Mutations in a minibinder designed against PilT

An exposed isoleucine, lying on a helix with acidic residues nearby, is the most distinctive feature of this site on the twitching motility protein PilT from the Bacteroidota/Chlorobiota group. The binder is a helical protein of 94 residues. All structures and binding effects described here are inferred by computation, and none is measured.

Target sequence: MASKIFIDTDVIIDLLIDRQPHAIAASILFDLADKNELKVYTSSLCFNNVHYILRKELGDRKTRAVIGELLEIVEVLSVSGKDISNAVTSEFKDFEDAIQHSVAISEKGINAIVTRNTKDYKKSKIAVFNSDTYVQMIVNGAR

Starting binder sequence: MSEQKELYAIALELLIGRIGEKAREGGGDFDYEDIVELLEALRRDDESAEEIFERLARKAGLRSEIFWNPLKNAVRRSADDGVVDRVVESLKRE

Modelled complex:
């Protein structure tokens, strides 16, 4: 069975704008997801930021095409009112991260969150990695 | 630095394996020399790198270039780290 992970907006951005130091590891995660060797989830919350950032470089039309490709690679989870309620009472410092965490733990079988800033997820109920450490774990496990 | 180089080698091997797999499926004339040409053009930051990449990506049915830019740029940044040589040697064993 392929492992199931949740990625936040920053992982997507790391890949799409080649943002160091994690961009290469992010490209590996997405290739594995595209081959169905890894099941990658994210939330619908991410895509407004993805579009905003990319349209400055690519314009709206090309950005929508890239988002269309993303939708074929990752599975997008809805953000519910319950996720918002959970974020309101959470101990997360960043409200968006609290929402993302609530979405991730609500989907059965997700066993890791991958994010650029692992310290922002200190209060997470499931394991947290950055892209580099997650890929290294996969590689070491396969060997 | 060695952690980034390891990830870079993994990403290169994944890309090249993907291209090779698709070429074999299509009965194509895929040649590891085409991959070597791409890698060298990227290392030299040669104008031809984009044309070569697009040609190979079309043969392999890869996602659009933006998904591969981190790898392409890593090759450009990597002049003498030995990673390209290792990948080429791996391809020649086939």
């Amino acid at each position: 069975m392929a492992s199931k992970i949740f990625i936040d907006t920053d992982v997507i951005i790391d890949l799409l704008i080649d943002r160091q130091p994690h961009a290469i590891a992010a490209s590996i995660l997405f290739d594995l997801a595209d081959k169905n060797e890894l099941k990658v989830y994210t939330s619908s919350l991410c895509f407004n930021n993805v579009h905003y950032i990319l349209r400055k470089e690519l314009g709206d039309r090309k950005t929508r095409a890239v988002i269309g490709e993303l939708l074929e690679i990752v599975e997008v989870l809805s953000v519910s009112g319950k996720d918002i309620s959970n974020a309101v009472t959470s101990e997360f410092k960043d409200f968006e991260d609290a929402i993302q965490h609530s979405v991730a733990i609500s989907e059965k079988g997700i066993n890791a969150i991958v994010t650029r800033n692992t310290k922002d997820y200190k209060k997470s109920k499931i394991a947290v990695f950055n892209s580099d450490t997650y890929v290294q774990m996969i590689v070491n496990g396969a060997r | 630095m060695s952690e980034q180089k390891e990830l870079y080698a993994i990403a290169l091997e994944l890309l090249i394996g993907r291209i090779g797999e698709k070429a074999r499926e299509g009965g194509g004339d895929f040649d590891y020399e085409d991959i070597v040409e791409l890698l060298e053009a990227l290392r030299r930051d040669d104008e031809s790198a984009e044309e070569i990449f697009e040609r190979l990506a079309r043969k392999a049915g890869l996602r659009s270039e933006i998904f591969w830019n981190p790898l392409k740029n890593a090759v450009r940044r990597s002049a003498d780290d030995g990673v390209v040589d290792r990948v080429v040697e791996s391809l020649k064993r086939e």

The isoleucine is target Ile28, initially surrounded by Leu7, Ile10, Ala11 and Leu14 from the binder's first helix. The binder's fourth helix reaches a neighboring surface that includes target Leu15, Leu16, Glu69 and Ile73. Each candidate carries mutations in the binder and is compared with the parent sequence, meaning the best design up to that point.

The first candidate, Lys59Gln with Ser64Glu and Lys72Arg, is a predicted downgrade to binding, and it yields no reliable complex. Neither lysine has a steady target contact, but Ser64, in the fourth helix, hydrogen bonds to target Glu69. A glutamate there would put two negative charges together, a plausible though unisolated cause.

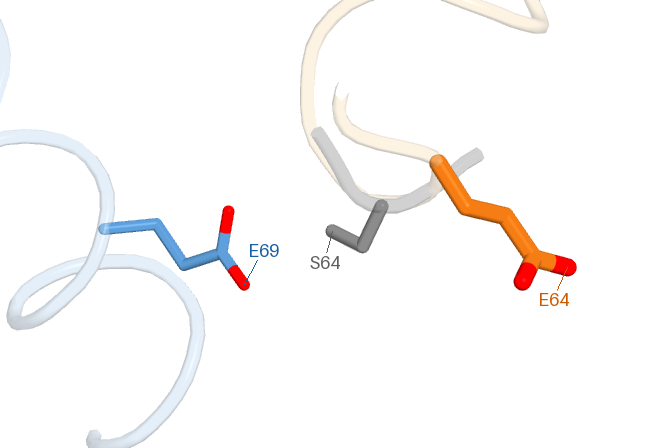
Ser64Glu near target Glu69, with the old side chain gray, the new one orange and target residues blue, as in all close-ups. Only one of the repeated predictions is pictured each time, with dashes for its possible hydrogen bonds; only those that persist from model to model count as bonds in the text.

Versus the parent sequence, Ile66Met with Phe67Glu and Arg77Asn is predicted to bind far worse, and its placement is uncertain. In the parent, Ile66 touches target Leu16 and Val66, Phe67 covers a largely hydrophobic patch including target Leu15, Leu70 and Ile73, and Arg77 pairs with target Asp18. Burying a carboxylate and giving up a salt bridge could both be costly.

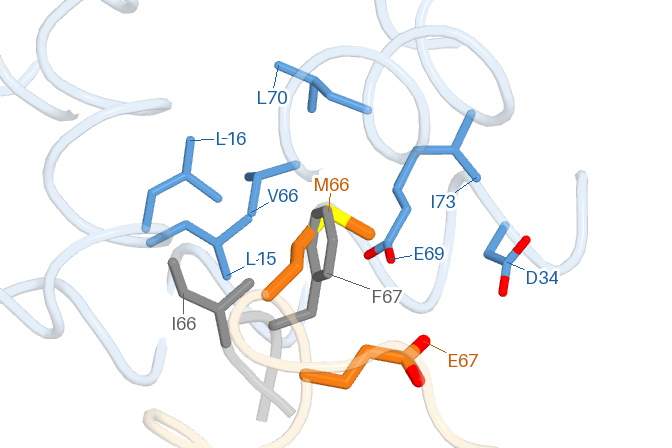
Ile66Met and Phe67Glu with target Leu15, Leu16, Val66, Glu69, Leu70 and Ile73.

Predicted affinity following Ile10Tyr and Pro70Glu is lower. Tyr10 keeps the isoleucine's contacts with target Ile28 and Val139. Glu70, in the fourth helix, hydrogen bonds to target Ser27, but loses the proline's contacts with target Asp18, Ala23 and Ile24 and sits close to target Asp31. Repulsion and poorer packing may outweigh the new bond.

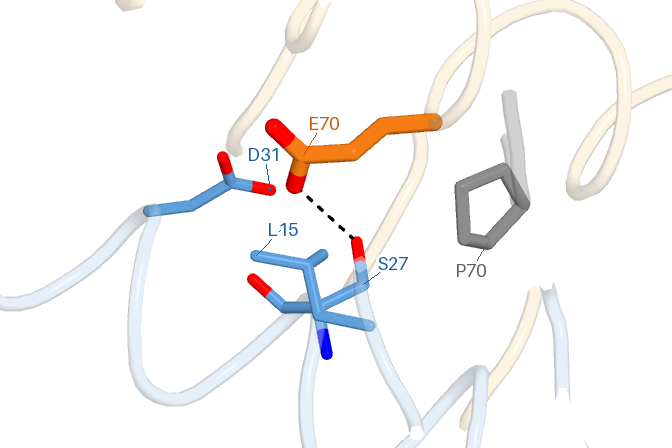
Pro70Glu with target Leu15, Ser27 and Asp31, the old binder laid onto the new pose.

Ser48Glu with Glu65Leu amounts to a downgrade in modelled binding, without a dependable pose. Neither Ser48 in the third helix nor Glu65 in the fourth steadily touches the target, so the contacts leave this result unexplained.

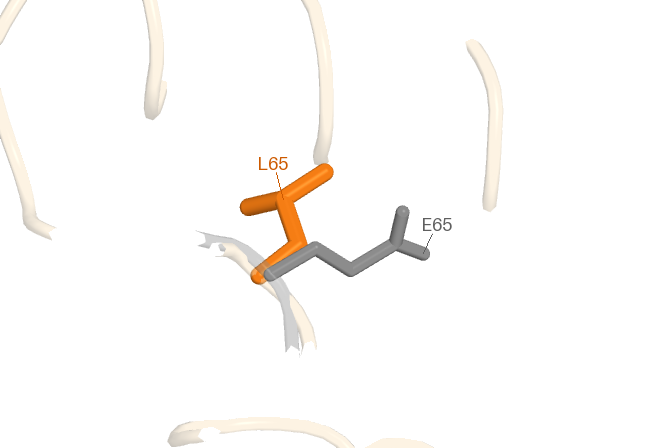
Glu65Leu, with no target residue close enough to be drawn.

Against the parent sequence, Arg18Thr with Glu65Leu and Lys72Arg is expected to bind better. Thr18, in the first helix, trades salt bridges to target Asp31 and Asp34 for a hydrogen bond to Asp31, while still touching target Lys35. Leu65 now rests against target Ala65, Val66 and Glu69, and its backbone bonds to Glu69. Removing an acid beside that glutamate and adding nonpolar contact may help, while Arg72 stays off the interface. Glu65Leu and Lys72Arg each appeared in a poorer candidate, so context evidently matters. All three mutations enter the parent sequence.

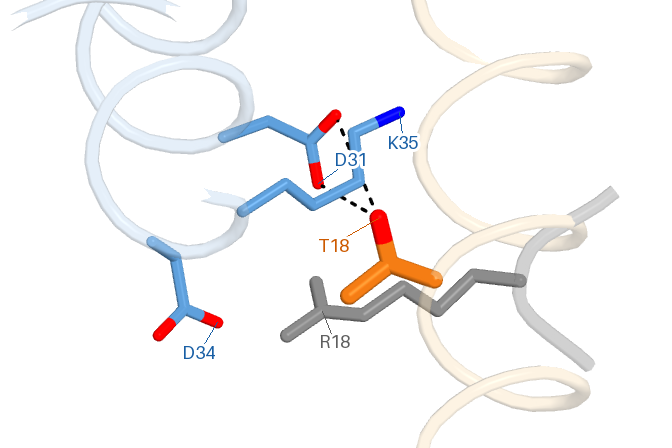
Arg18Thr with target Asp31, Asp34 and Lys35.

Computed affinity after Ile10Thr and Pro70Val is far lower, and no trustworthy complex emerges. Threonine offers less hydrophobic surface to target Ile28 and Val139. Valine replaces the rigid ring that now lies against target Ser27 and may alter the fourth helix. Either change could be responsible.

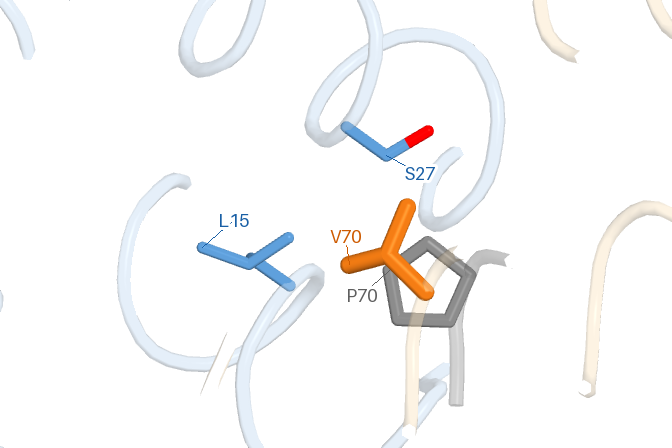
Pro70Val with target Leu15 and Ser27.

Think of Leu7Ala with Arg63Leu as a large predicted downgrade, with the binding mode unresolved. Alanine is probably too short to reproduce the contacts of Leu7 with target Ile24 and Ile28. At loop position 63, leucine cannot form the arginine's salt bridges to target Asp34 and Glu72, and it brings a nonpolar group to an acidic surface.

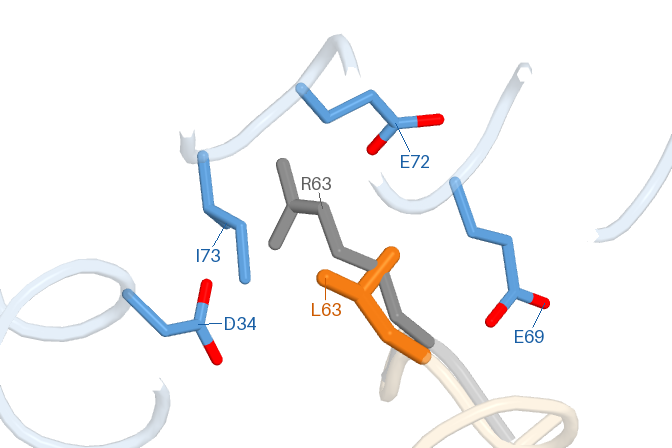
Arg63Leu with target Asp34, Glu69, Glu72 and Ile73.

Relative to the parent sequence, Leu14Phe with Leu15Met and Pro70Gln binds far worse in the model. Phe14 keeps target Ile28 and adds Leu32, Met15 only grazes target Asp31, and Gln70 bonds to the backbone of target Ser27. However, binder Lys22 loses its salt bridge to target Asp34, and binder Phe67 leaves target Phe30. The larger side chains seem to gain local contacts while disturbing the wider fit.

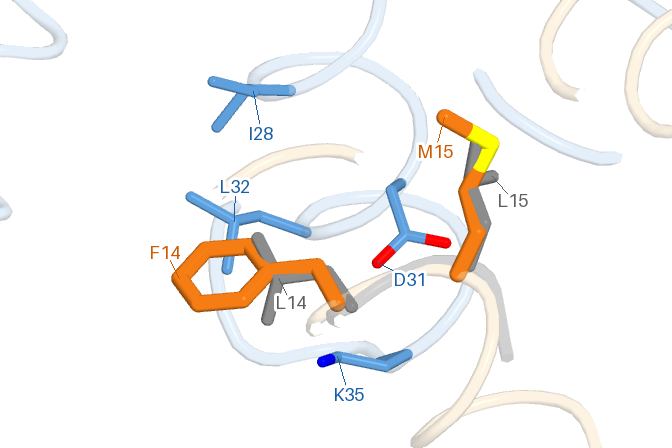
Leu14Phe and Leu15Met with target Ile28, Asp31, Leu32 and Lys35.

Affinity following Glu3Asp and Ser64Ala is predicted to be lower. The shorter Asp3, in the N-terminal loop, loses a marginal contact with target Gln136. Ala64 lacks the serine's backbone hydrogen bond to target Glu69, and neighboring binder Arg63 no longer packs against target Glu72. The serine may help position the start of the fourth helix.

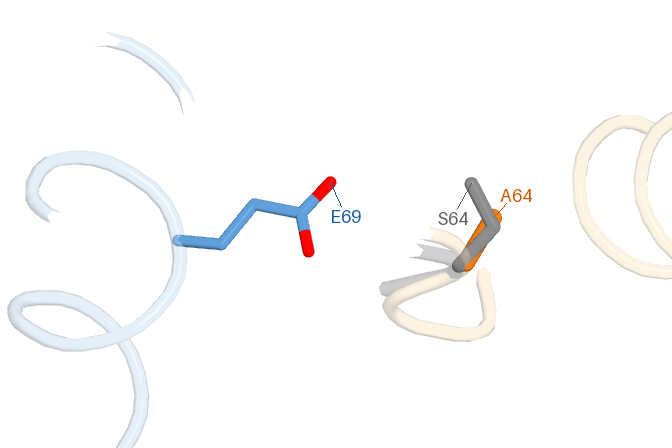
Ser64Ala beside target Glu69.

Leu7His with Ile66Trp represents a large computed downgrade, and the binder cannot be placed with confidence. Histidine is more polar than the leucine that meets target Ile24 and Ile28. Tryptophan may be too bulky where Ile66 fits against target Leu16 and Ile73 and makes a backbone bond to target Glu69.

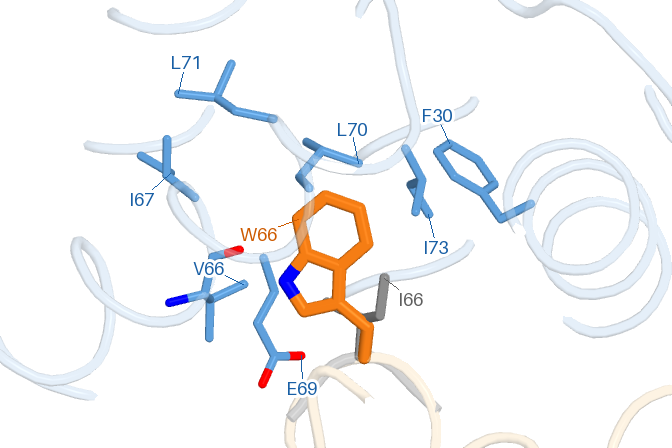
Ile66Trp with target Phe30, Val66, Glu69, Leu70 and Ile73, the variant laid onto the earlier design's pose.

Compared with the parent sequence, Gln4Val with Glu6Leu is expected to bind far worse, giving no credible pose. Both positions lie in the N-terminal loop, where Gln4 hydrogen bonds to the backbone of target Pro21 and Glu6 brushes target Val139. Valine's side chain cannot make that bond, although such sparse contacts hardly explain so large a loss.

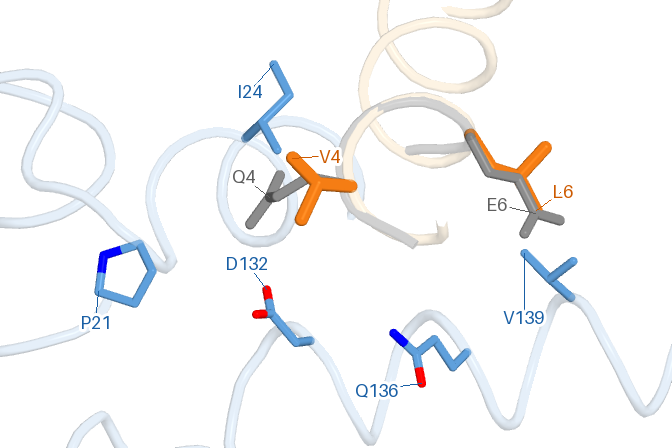
Gln4Val and Glu6Leu with target Pro21, Ile24, Gln136 and Val139.

Modelled affinity with Leu14Ile and Glu33Leu is far lower, and the complex is poorly defined. Leu14 lies against target Ile28, where an isomer that branches nearer the backbone may fit less well. Glu33, in the second helix, has no steady target contact, so any effect it has is probably indirect.

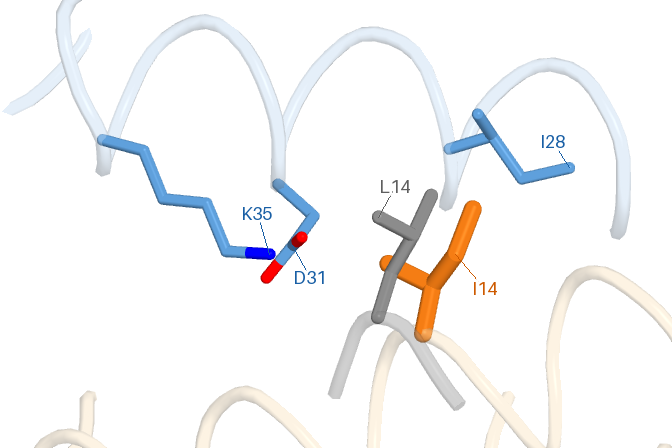
Leu14Ile with target Ile28, Asp31 and Lys35.

Gln4Arg with Leu65Gly is a large downgrade to predicted binding. Neither new residue holds a steady contact, so the bond to target Pro21 and the leucine's contacts with target Ala65, Val66 and Glu69 all disappear. Binder Lys22 also parts from target Asp34. Glycine offers no side chain for packing and may loosen the helix.

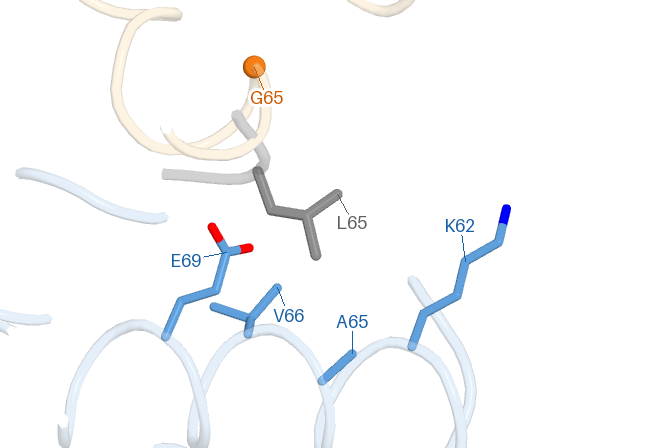
Leu65Gly with target Lys62, Ala65, Val66 and Glu69.

Versus the parent sequence, Ile10Met with Leu62Met and Phe67Met is computed to bind far worse, with no reliable docking. Ile10 meets target Ile28 and Val139, loop residue Leu62 skims target Asp34, and Phe67 now sits among target Phe30, Asp31, Asp34 and Ile73. Flexible methionines preserve hydrophobicity, so shape and rigidity may matter too.

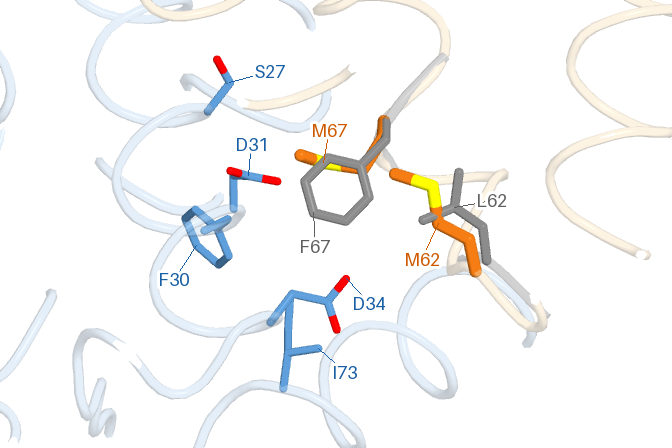
Phe67Met and Leu62Met with target Ser27, Phe30, Asp31, Asp34 and Ile73.

Expected affinity following Phe67Asp and Asn73Lys is far lower, and the pose is again uncertain. Aspartate removes the ring that contacts target Phe30 and Ile73 and would bring a negative charge near target Asp31 and Asp34. Lysine could in principle pair with target Asp18, but it replaces an asparagine already hydrogen bonded there.

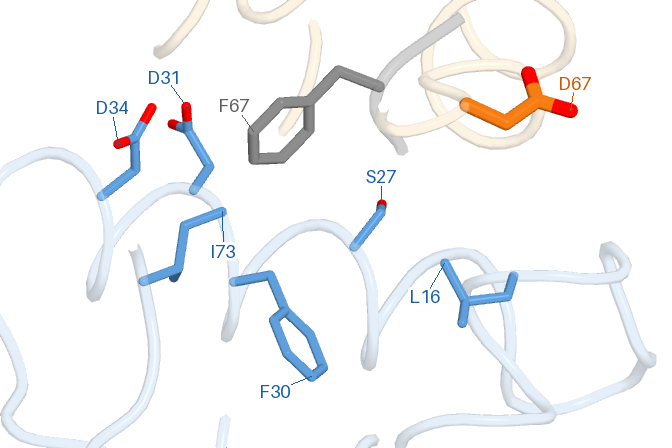
Phe67Asp with target Phe30, Asp31, Asp34 and Ile73.

Leu15Gly with Glu21Gln counts as a large predicted downgrade, lacking a well-defined complex. Leu15 rests against target Asp31, whereas Glu21 has only a faint contact with target Lys35. Glycine would remove that packing and could destabilize the first helix, which carries the residues surrounding target Ile28.

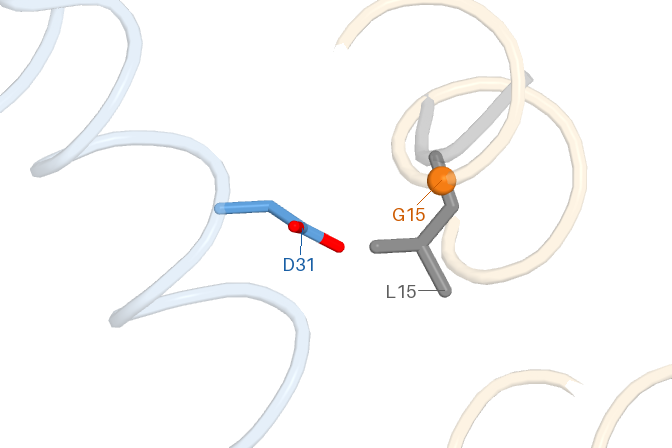
Leu15Gly beside target Asp31.

Against the parent sequence, Arg63Gln with Glu94Met is predicted to bind better. Gln63 gives up the salt bridges to target Asp34 and Glu72 but stays against target Glu69, Glu72 and Ile73. Binder Ile66 gains target Leu70, and binder Leu15 exchanges its packing on target Asp31 for a backbone hydrogen bond. The terminal residue 94 has no steady contact in either form. A neutral polar residue at 63 may let the interface settle, though its effect is not isolated. Both mutations are carried forward.

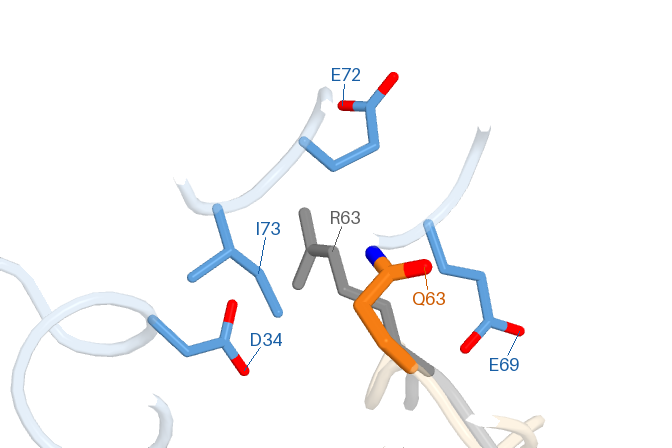
Arg63Gln with target Asp34, Glu69, Glu72 and Ile73.

Computed affinity following Lys22Leu and Ile66Lys is far lower, and no convincing pose is found. Leucine cannot keep the salt bridge from the first helix to target Asp34. Lysine at 66, though close to target Glu69, would put a charge where isoleucine meets the hydrophobic target Leu15 and Leu70.

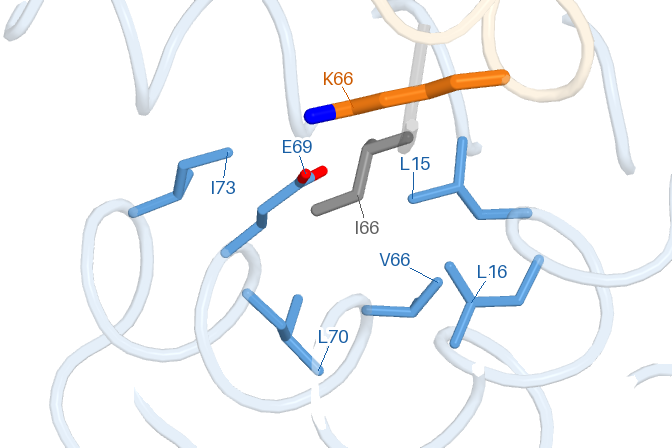
Ile66Lys with target Leu15, Leu16, Val66, Glu69, Leu70 and Ile73.

Think of Glu6Asp with Leu65Arg as a predicted upgrade. Arg65 retains the contacts with target Ala65, Val66 and Glu69, including the backbone bond, and adds a salt bridge to Glu69. Its long stem appears to stand in for leucine while its tip complements the acid. Asp6 loses a salt bridge to target Arg143, but binder Lys5 gains target Val139 and Asn140, and binder Leu7 shifts from target Ile24 to Ile28. Either mutation may contribute, and both are retained.

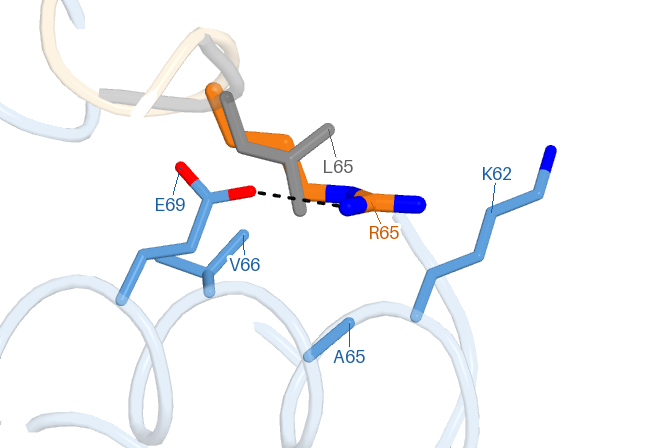
Leu65Arg with target Lys62, Ala65, Val66 and Glu69.

This last candidate is the best overall, with a confidently modelled interface and far better predicted binding than the start. Its net mutations are Glu6Asp, Arg18Thr, Arg63Gln, Glu65Arg, Lys72Arg and Glu94Met.

Final binder sequence: MSEQKDLYAIALELLIGTIGEKAREGGGDFDYEDIVELLEALRRDDESAEEIFERLARKAGLQSRIFWNPLRNAVRRSADDGVVDRVVESLKRM

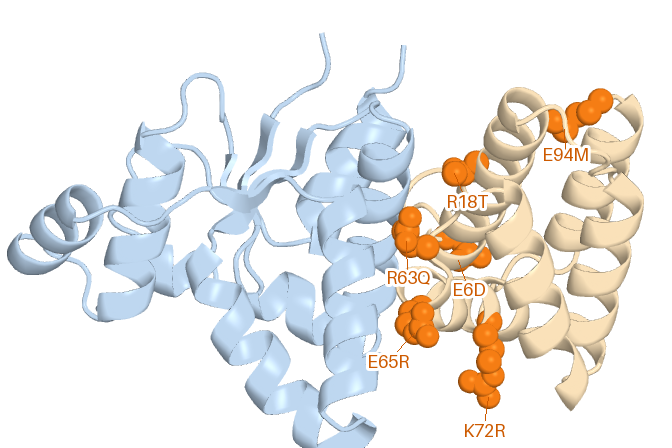
The final complex, with the target pale blue, the binder pale orange and side chains that differ from the start as orange spheres.

The predictions favor a binder that surrounds target Ile28 and its neighbors Ile24, Val135 and Val139 with aliphatic side chains, supplied by Leu7, Ile10, Ala11 and Leu14. They also favor a second hydrophobic anchor, with Ile66 against target Leu70 and Ile73 and the ring of Phe67 against target Phe30 and Ile73, followed by compact Pro70 at target Ser27.

Around these anchors, the favored designs match the target's acids with polar groups: Thr18 for target Asp31, Lys22 for target Asp34, Asn73 for target Asp18, and Arg65 with the backbone of residues 64 to 66 for target Glu69. Not every acid needs a salt bridge, since neutral residues at 18 and 63 accompany predicted gains. The changes to avoid are acids at binder positions 64, 67 and 70, glycine at 15 or 65, and altered shape or added polarity in the hydrophobic anchors. Because mutations always come in groups, these preferences for individual positions remain inferences.